Designing a small binder for an anti-sigma factor antagonist

The target is an anti-sigma factor antagonist from Acidimicrobiia.

Target sequence: MSCRGSPEVLGNITAQRRGSWVVVTASGELDLATVPALRSASNQALQLGDDQPRIAVNLTSVELIDSTCLGLLIGLRRKVKQRDGQLVVLTNERIDQILDATDTSSLFERSDTLPPFNDD

Starting binder: RDLEEEADELLERLEAFDMKWDAYYDAIDASSDDEDESASSGNASGGSAALLREIYEALNELFERILRARL

Structure prediction before any mutation:
């Protein structure tokens, strides 16, 4: 019984529980073509999380995000906050520039590093 | 006309798009388990999809204009 190489074979977006957090990891370009994958991973993260979900969206390997994917992130933030959870977005310089240019940076708690997990 | 005003407009439109997108998927998700084909024929889906497409086009145009101006 052989393992696949990677759990995100179909997309470049996965959701994985790590401690008390669920980490949504994306890479490459997030645009209209990846909307179904981003939406699916976001819904999966909401299902994997507890009643007050803690979700980290890791965009550090993302080269491009467009308006549709940004809107999906805003939607995820709303769903998390409705459950009194927490959303953190891990960004790189390019993503930071886009969030700043669109005046959406204040909507998100941003970090260069993964949030502190439970147990340490 | 001002870039600050356009960025404020983008934020409002992103929030509006998020609310409509969220409502669209909540409706599909809430009814998909019990949903039969007779009651939820594509009228609501068809209308909502067309509206989301129009919002997407306007939103993407504004988004790209702001990025071009600020980046």
């Amino acid at each position: 019984m052989s393992c696949r190489g990677s759990p995100e074979v179909l997309g470049n977006i996965t959701a994985q529980r790590r401690g008390s957090w669920v980490v949504v990891t994306a890479s490459g370009e997030l645009d209209l073509a990846t909307v179904p994958a981003l939406r699916s991973a976001s819904n999966q993260a909401l299902q994997l999380g507890d009643d007050q979900p803690r979700i980290a969206v890791n965009l550090t390997s993302v080269e491009l995000i467009d308006s549709t994917c940004l809107g999906l992130l805003i939607g995820l933030r709303r769903k998390v906050k409705q459950r009194d959870g927490q959303l953190v977005v891990l960004t790189n310089e390019r993503i930071d520039q886009i969030l700043d240019a669109t005046d959406t940076s204040s909507l998100f708690e941003r970090s260069d590093t993964l949030p502190p997990f439970n147990d340490d | 006309r001002d870039l600050e005003e356009e960025a404020d407009e983008l934020l409002e439109r992103l929030e509006a798009f998020d609310m409509k997108w969220d409502a669209y998927y909540d409706a599909i998700d809430a009814s998909s388990d019990d949903e039969d084909e007779s009651a939820s024929s594509g009228n609501a889906s068809g209308g909502s999809a067309a509206l989301l497409r129009e919002i997407y086009e306007a939103l993407n145009e504004l988004f790209e204009r702001i990025l071009r101006a600020r980046l």

All structures and outcomes here come from computation, not from laboratory measurement.

1. Problem: Binder Leu14, in helix 1, packs against target Leu70 and Ile74. In helix 2, Asn60 hydrogen-bonds to target Ser67, and Phe63 contacts target Asp66, Ser67, Ile98 and Thr102. What does L14M + N60Q + F63M do? Solution: Predicted affinity is higher, and this becomes the working design. Met14 meets target Ser67 and Leu70, Met63 gives up Ile98, and Gln60 adds a hydrogen bond to the Ser67 backbone. Longer reach and flexibility may improve the fit around Ser67, though no substitution can be credited alone.

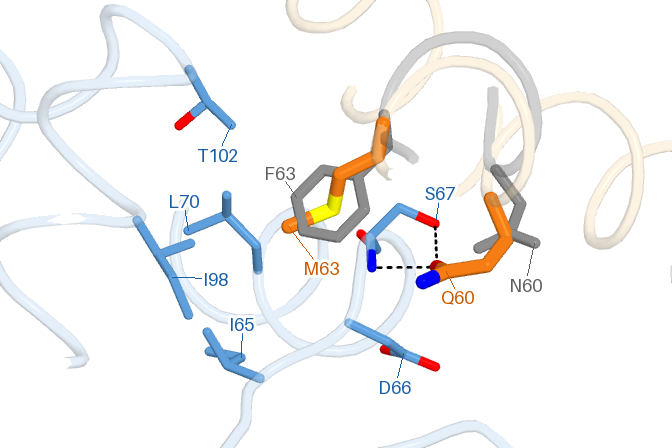
F63M and N60Q near target Asp66, Ser67 and Thr102, with old side chains gray, new ones orange and target residues blue. Dashes in these pictures mark polar contacts in a single prediction; a bond that most other predictions lack is treated as absent in the text.

2. Problem: Binder Leu10, Glu15 and Leu59 rest against target Thr102, Ile74 and Ser67, respectively. How does L10Q + E15D + L59I fare? Solution: Computed binding drops sharply, and no reliable complex is predicted. A polar group at 10, shorter reach at 15 or branching near the backbone at 59 could each spoil the packing.

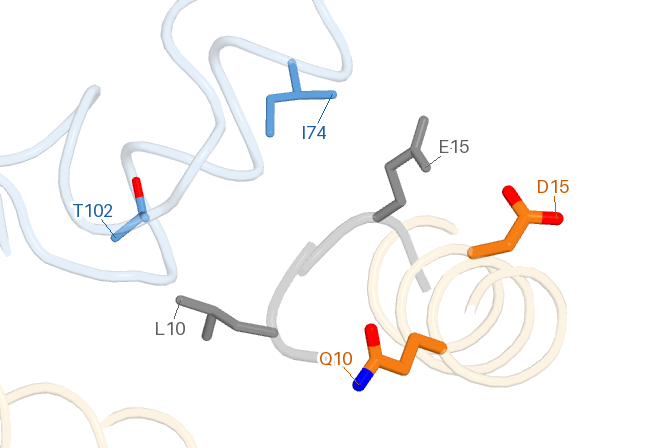
E15D and L10Q by target Ile74 and Thr102, overlaid on the earlier pose.

3. Problem: In helix 1, binder Leu11 touches target Leu107, while Asp18 lies against target Gly71 and Leu72. What follows from L11Y + D18G? Solution: The candidate is far inferior by the score, and its placement is uncertain. Tyrosine may crowd the site, while glycine removes a side chain and tends to destabilize helices.

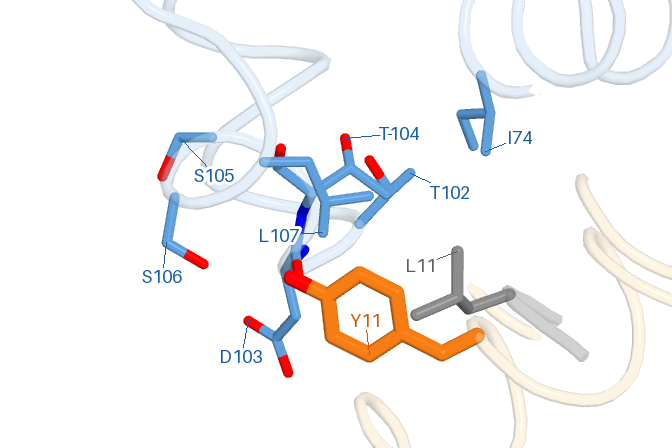
L11Y near target Ile74 and Leu107, overlaid on the earlier pose.

4. Problem: Binder Trp21, in helix 1, covers target Leu32 and Val35. What is the effect of W21Y? Solution: It is expected to reduce affinity greatly, leaving no dependable binding arrangement. In this background, a smaller, hydroxyl-bearing ring may suit the hydrophobic patch poorly.

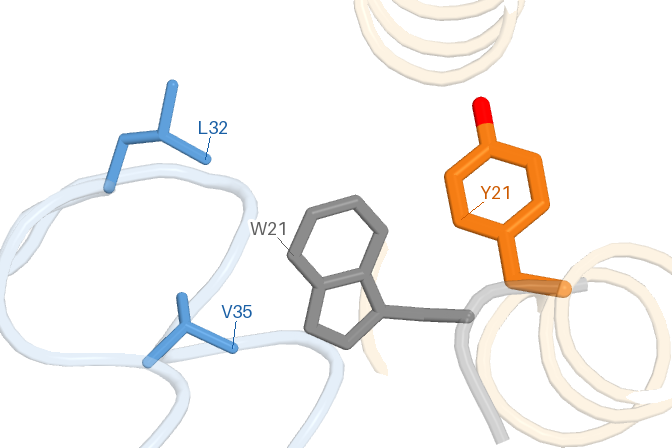
W21Y beside target Leu32 and Val35, overlaid on the earlier pose.

5. Problem: Binder Asp26, in helix 1, forms a salt bridge with target Arg39. How does D26R compare? Solution: It is computed to be strongly unfavorable, with no trustworthy docking. Trading an attraction for a like charge plausibly matters while this design relies on that bridge.

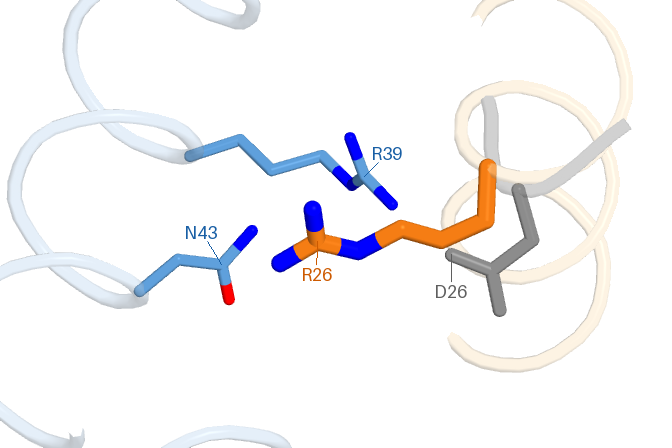
D26R near target Arg39 and Asn43, overlaid on the earlier pose.

6. Problem: Binder Ala7 sits against target Asp103, and binder Ile66 only grazes target Ala101. What comes of A7M + I66V? Solution: Predicted affinity is lower, and the binding geometry is unresolved. Methionine may be too long for the space beside Asp103, although valine could also weaken helix 2.

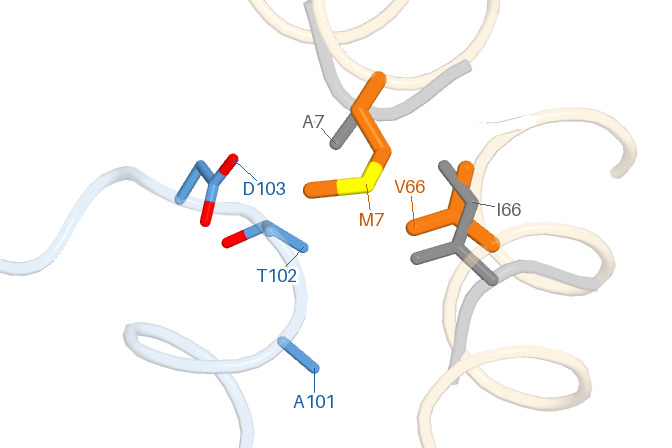
A7M and I66V near target Ala101, Thr102 and Asp103.

7. Problem: Binder Phe17 contacts target Thr68, while binder Leu59 packs against target Ser67 and Gln60 hydrogen-bonds to it. What does F17H + L59E + Q60S do? Solution: Computed binding falls steeply, and the model cannot place the binder reliably. Two hydrophobic side chains turn polar, one now acidic near target Asp66, and serine may be too short to keep glutamine's bonds.

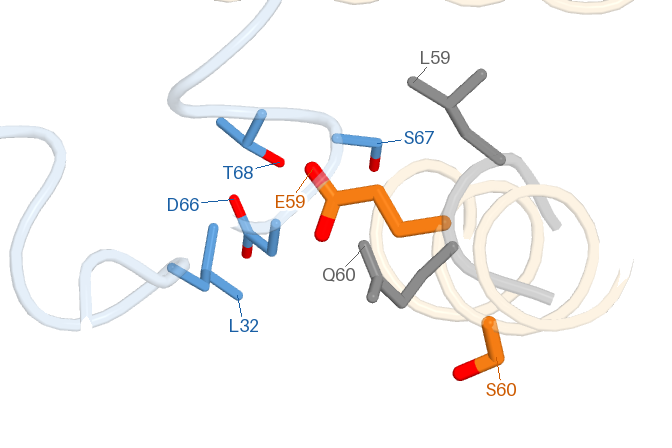
L59E and Q60S near target Asp66, Ser67 and Thr68, overlaid on the earlier pose.

8. Problem: Binder Trp21 still lies on target Leu32 and Val35. What happens with W21F? Solution: Predicted affinity is essentially unchanged, and the working design keeps tryptophan. Phe21 touches both residues too, suggesting that the patch does not need a double ring and that tyrosine's hydroxyl was the difficulty in candidate 4.

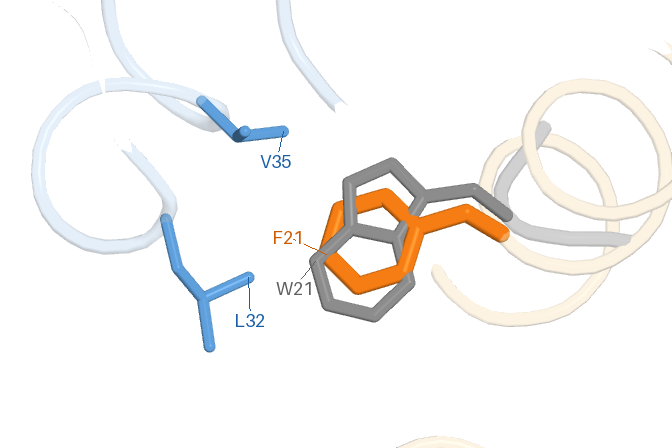
W21F beside target Leu32 and Val35.

9. Problem: Binder Tyr25 leans on target Pro36 and Arg39, binder Asp26 pairs with that arginine, and binder Leu67 contacts target Ile98. How does Y25L + D26K + L67F fare? Solution: The combination is much inferior by the score and yields no credible complex. Losing both the ring and the salt bridge at Arg39 may be responsible, as may extra bulk at Ile98.

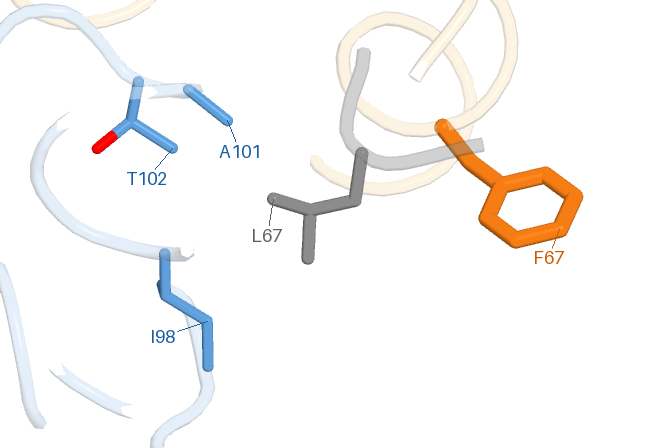
L67F near target Ile98, Ala101 and Thr102, overlaid on the earlier pose.

10. Problem: Binder Tyr56, in helix 2, contacts target Leu32 and Thr68 and hydrogen-bonds to Asp66. The binder's terminal Leu71 touches target Gln97 and Ala101. What follows from Y56L + L71F? Solution: A large reduction in affinity is expected, with the binder's position left uncertain. Either new side chain might fit badly, and the earlier contacts do not reveal which.

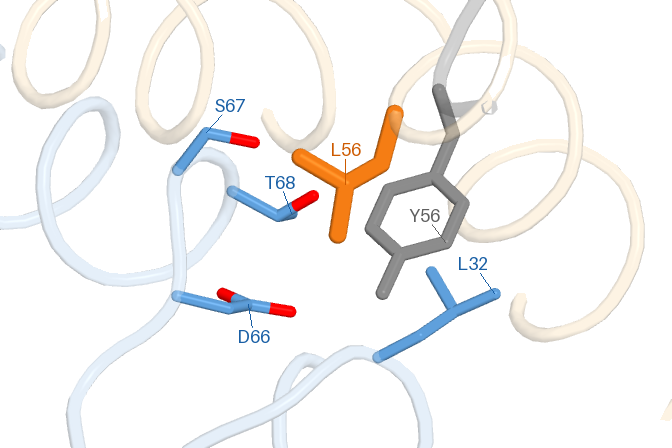
Y56L near target Leu32, Asp66 and Thr68, overlaid on the earlier pose.

11. Problem: Binder Met19 just brushes target Arg78, and binder Leu67 meets target Ile98. What is the effect of M19I + L67F? Solution: Computed binding goes far down, and no clear arrangement emerges. Sharing L67F with candidate 9 hints that the ring crowds Ile98, but neither candidate isolates it.

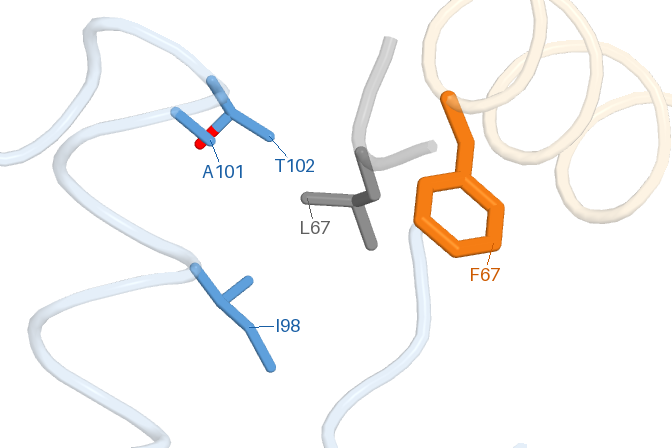
L67F by target Ile98 and Ala101, overlaid on the earlier pose.

12. Problem: Binder Phe17 rests on target Thr68, and binder Met63 spans target Asp66, Ser67 and Thr102. How does F17Y + M63A compare? Solution: Predicted affinity is much lower, and the docking is unreliable. Alanine probably leaves a gap at 63, and the hydroxyl at 17 may be costly to bury.

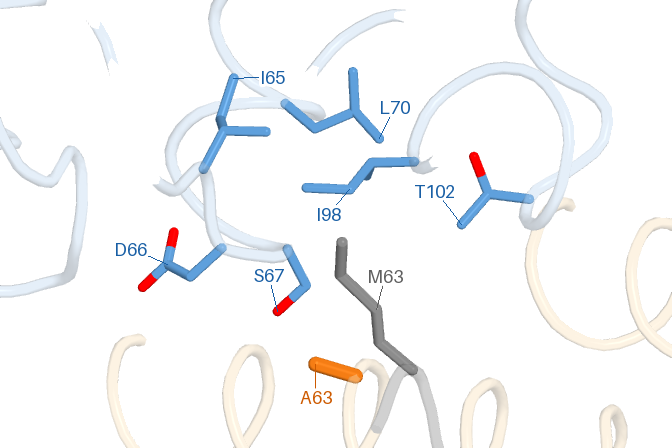
M63A near target Asp66, Ser67 and Thr102, overlaid on the earlier pose.

13. Problem: Binder Glu6 has no persistent target contact, whereas binder Tyr56 engages target Leu32, Asp66 and Thr68. What comes of E6M + Y56A? Solution: The pair is computed to be favorable and is carried forward. Met6 makes no lasting contact, and Ala56 touches only Leu32. Binder Gln60 gains a backbone hydrogen bond to target Ser67, binder Asp8 no longer sits near the like-charged target Asp103, and binder Leu67 leaves target Ile98. Removing the ring may let the binder settle differently, though E6M could contribute.

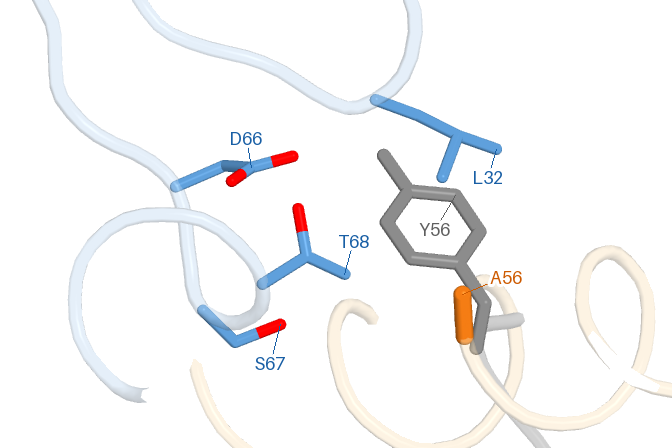
Y56A near target Leu32, Asp66 and Thr68.

14. Problem: Binder Asp33 makes no regular target contact, and binder Met63 lies against target Asp66, Ser67 and Thr102. What does D33T + M63F do? Solution: Computed binding stays about level, so neither substitution is kept. Binder Phe63 and Leu67 both reach target Ile98, but Gln60 loses the bond it just gained. These effects may cancel.

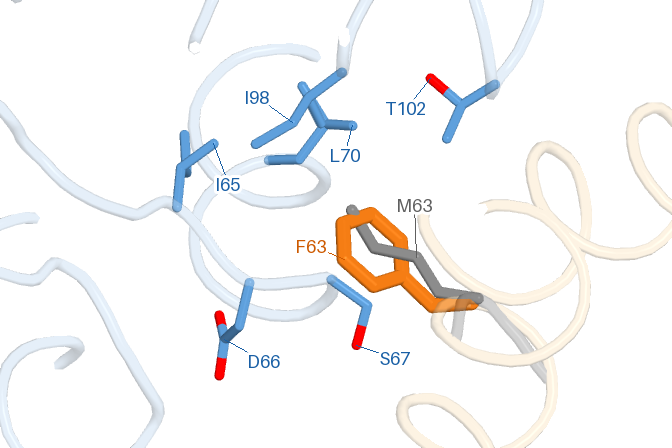
M63F near target Ser67, Ile98 and Thr102.

15. Problem: Binder Trp21 now contacts target Arg39 as well as Leu32 and Val35. How does W21Y fare in this working design? Solution: It is expected to enhance affinity and is adopted. Tyr21 keeps Val35 and Arg39 but leaves Leu32. The reversal from candidate 4 follows E6M + Y56A, which may have shifted the ring toward the arginine, a more polar setting for a hydroxyl.

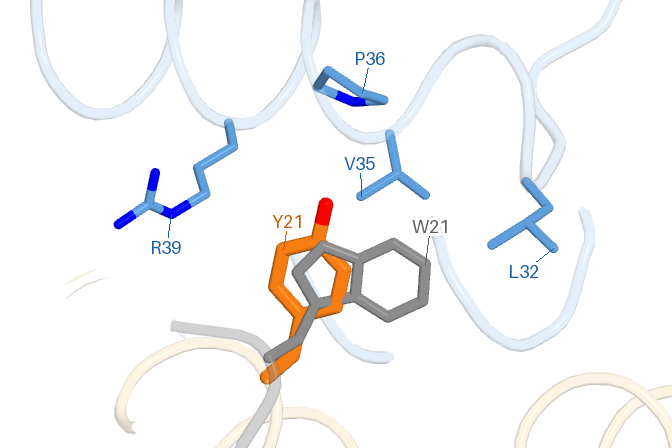
W21Y near target Leu32, Val35 and Arg39.

16. Problem: Binder Phe17 touches target Thr68. Binder Arg70, late in helix 2, packs against target Ala101, hydrogen-bonds to its backbone and forms a salt bridge with Asp103. What follows from F17T + R70V? Solution: The result is computed to be highly unfavorable, without a convincing bound structure. Valine cannot supply arginine's polar bonds, and threonine offers little packing surface, so either loss could explain it.

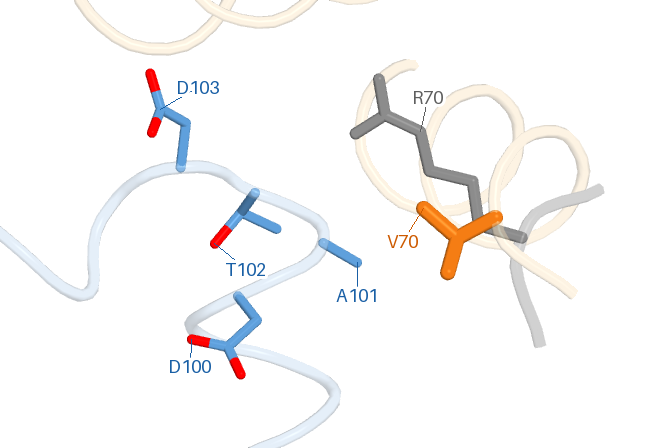
R70V near target Ala101 and Asp103.

17. Problem: Binder Asp26 now only skims target Arg39, and binder Asp29 has no stable target partner. What is the effect of D26R + D29H? Solution: The candidate is superior by the score and becomes the working design. Neither new residue holds a target contact, but binder Tyr25 gains packing against Arg39. Unlike in candidate 5, there is no salt bridge to lose, which may make arginine tolerable. The contacts do not show which substitution helps.

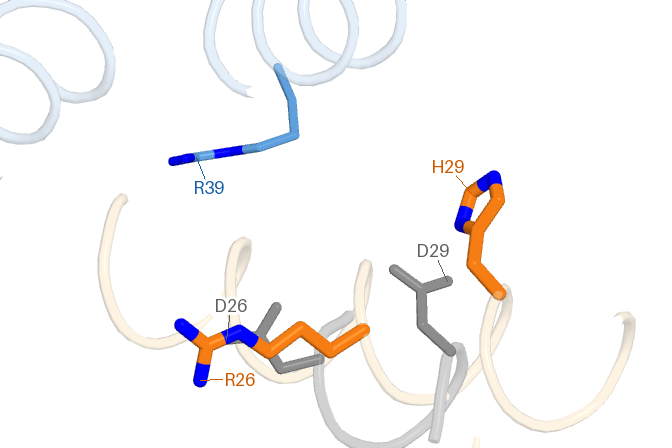
D26R and D29H with target Arg39.

18. Problem: Binder Ala7 adjoins target Asp103, and binder Leu59 contacts target Ser67 and Thr68. How does A7L + L59A compare? Solution: Predicted affinity falls greatly, and the binder has no well-defined placement. Leucine may overfill position 7 while alanine underfills position 59.

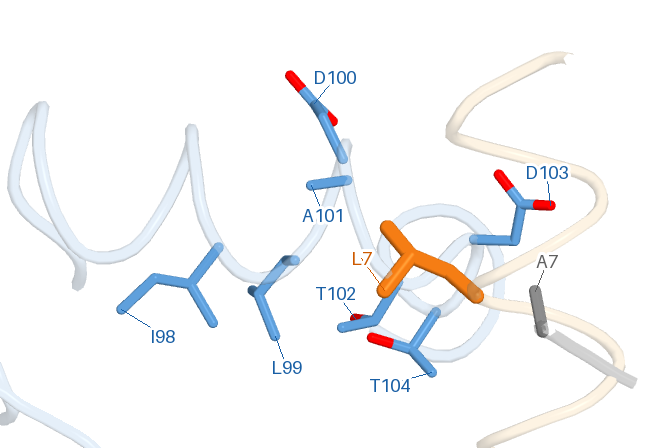
A7L near target Thr102 and Asp103, overlaid on the earlier pose.

19. Problem: Binder Glu35, in the loop, has no consistent target contact, while binder Leu59 lies on target Ser67 and Thr68. What comes of E35A + L59A? Solution: Computed binding goes down markedly, and the complex cannot be modelled with confidence. Lost packing at 59 is the likelier cause, since candidate 18 shares it, though L59A is never tested alone.

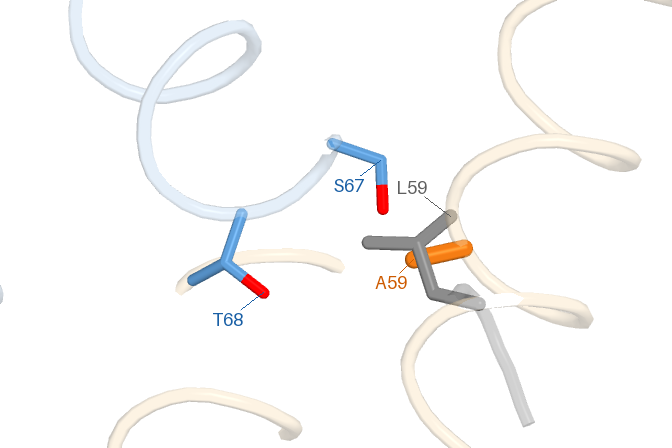
L59A beside target Ser67 and Thr68.

The best design is candidate 17, which carries E6M + L14M + W21Y + D26R + D29H + Y56A + N60Q + F63M. It is far superior to the start by the score, and its interface is predicted with confidence.

Final sequence: RDLEEMADELLERMEAFDMKYDAYYRAIHASSDDEDESASSGNASGGSAALLREIAEALQELMERILRARL

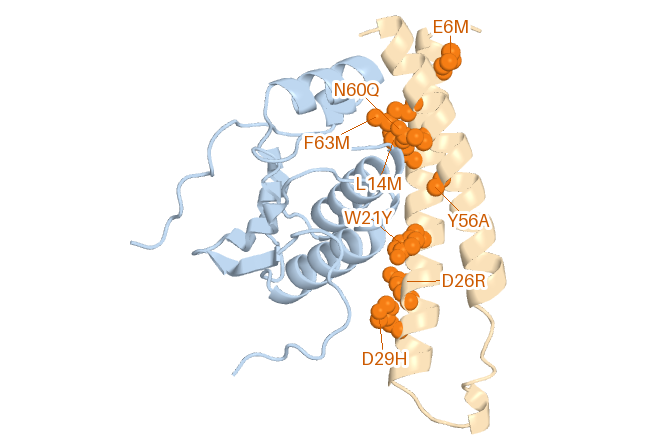
The final complex, with the target pale blue, the binder pale orange and side chains that differ from the start as orange spheres.

The predictions favor close packing along the target helix that runs from Ser67 to Ile74. The binder supplies hydrophobic Leu11, Met14, Phe17 and Leu59, with methionine or phenylalanine at 63 and glutamine at 60 to hydrogen-bond with target Ser67. Binder Leu10 covers target Thr102 nearby.

At the edges, the models favor complementary charges: binder Asp18 pairs with target Arg39 and Arg78, Asp22 with target Arg39 and Lys79, and Arg70 with target Asp103. Aromatic rings at binder positions 21 and 25 pack against target Arg39, and alanine suffices at 56, beside target Leu32.

The predictions discourage enlarging binder Ala7 or Leu67, replacing Phe17 or Leu59 with smaller or more polar residues, and stripping the side chains at 18, 63 or 70, although all these lessons come from combined substitutions. Tyr21 and Arg26 are favored only in the later backgrounds, so a substitution's predicted value depends on how the rest of the binder sits.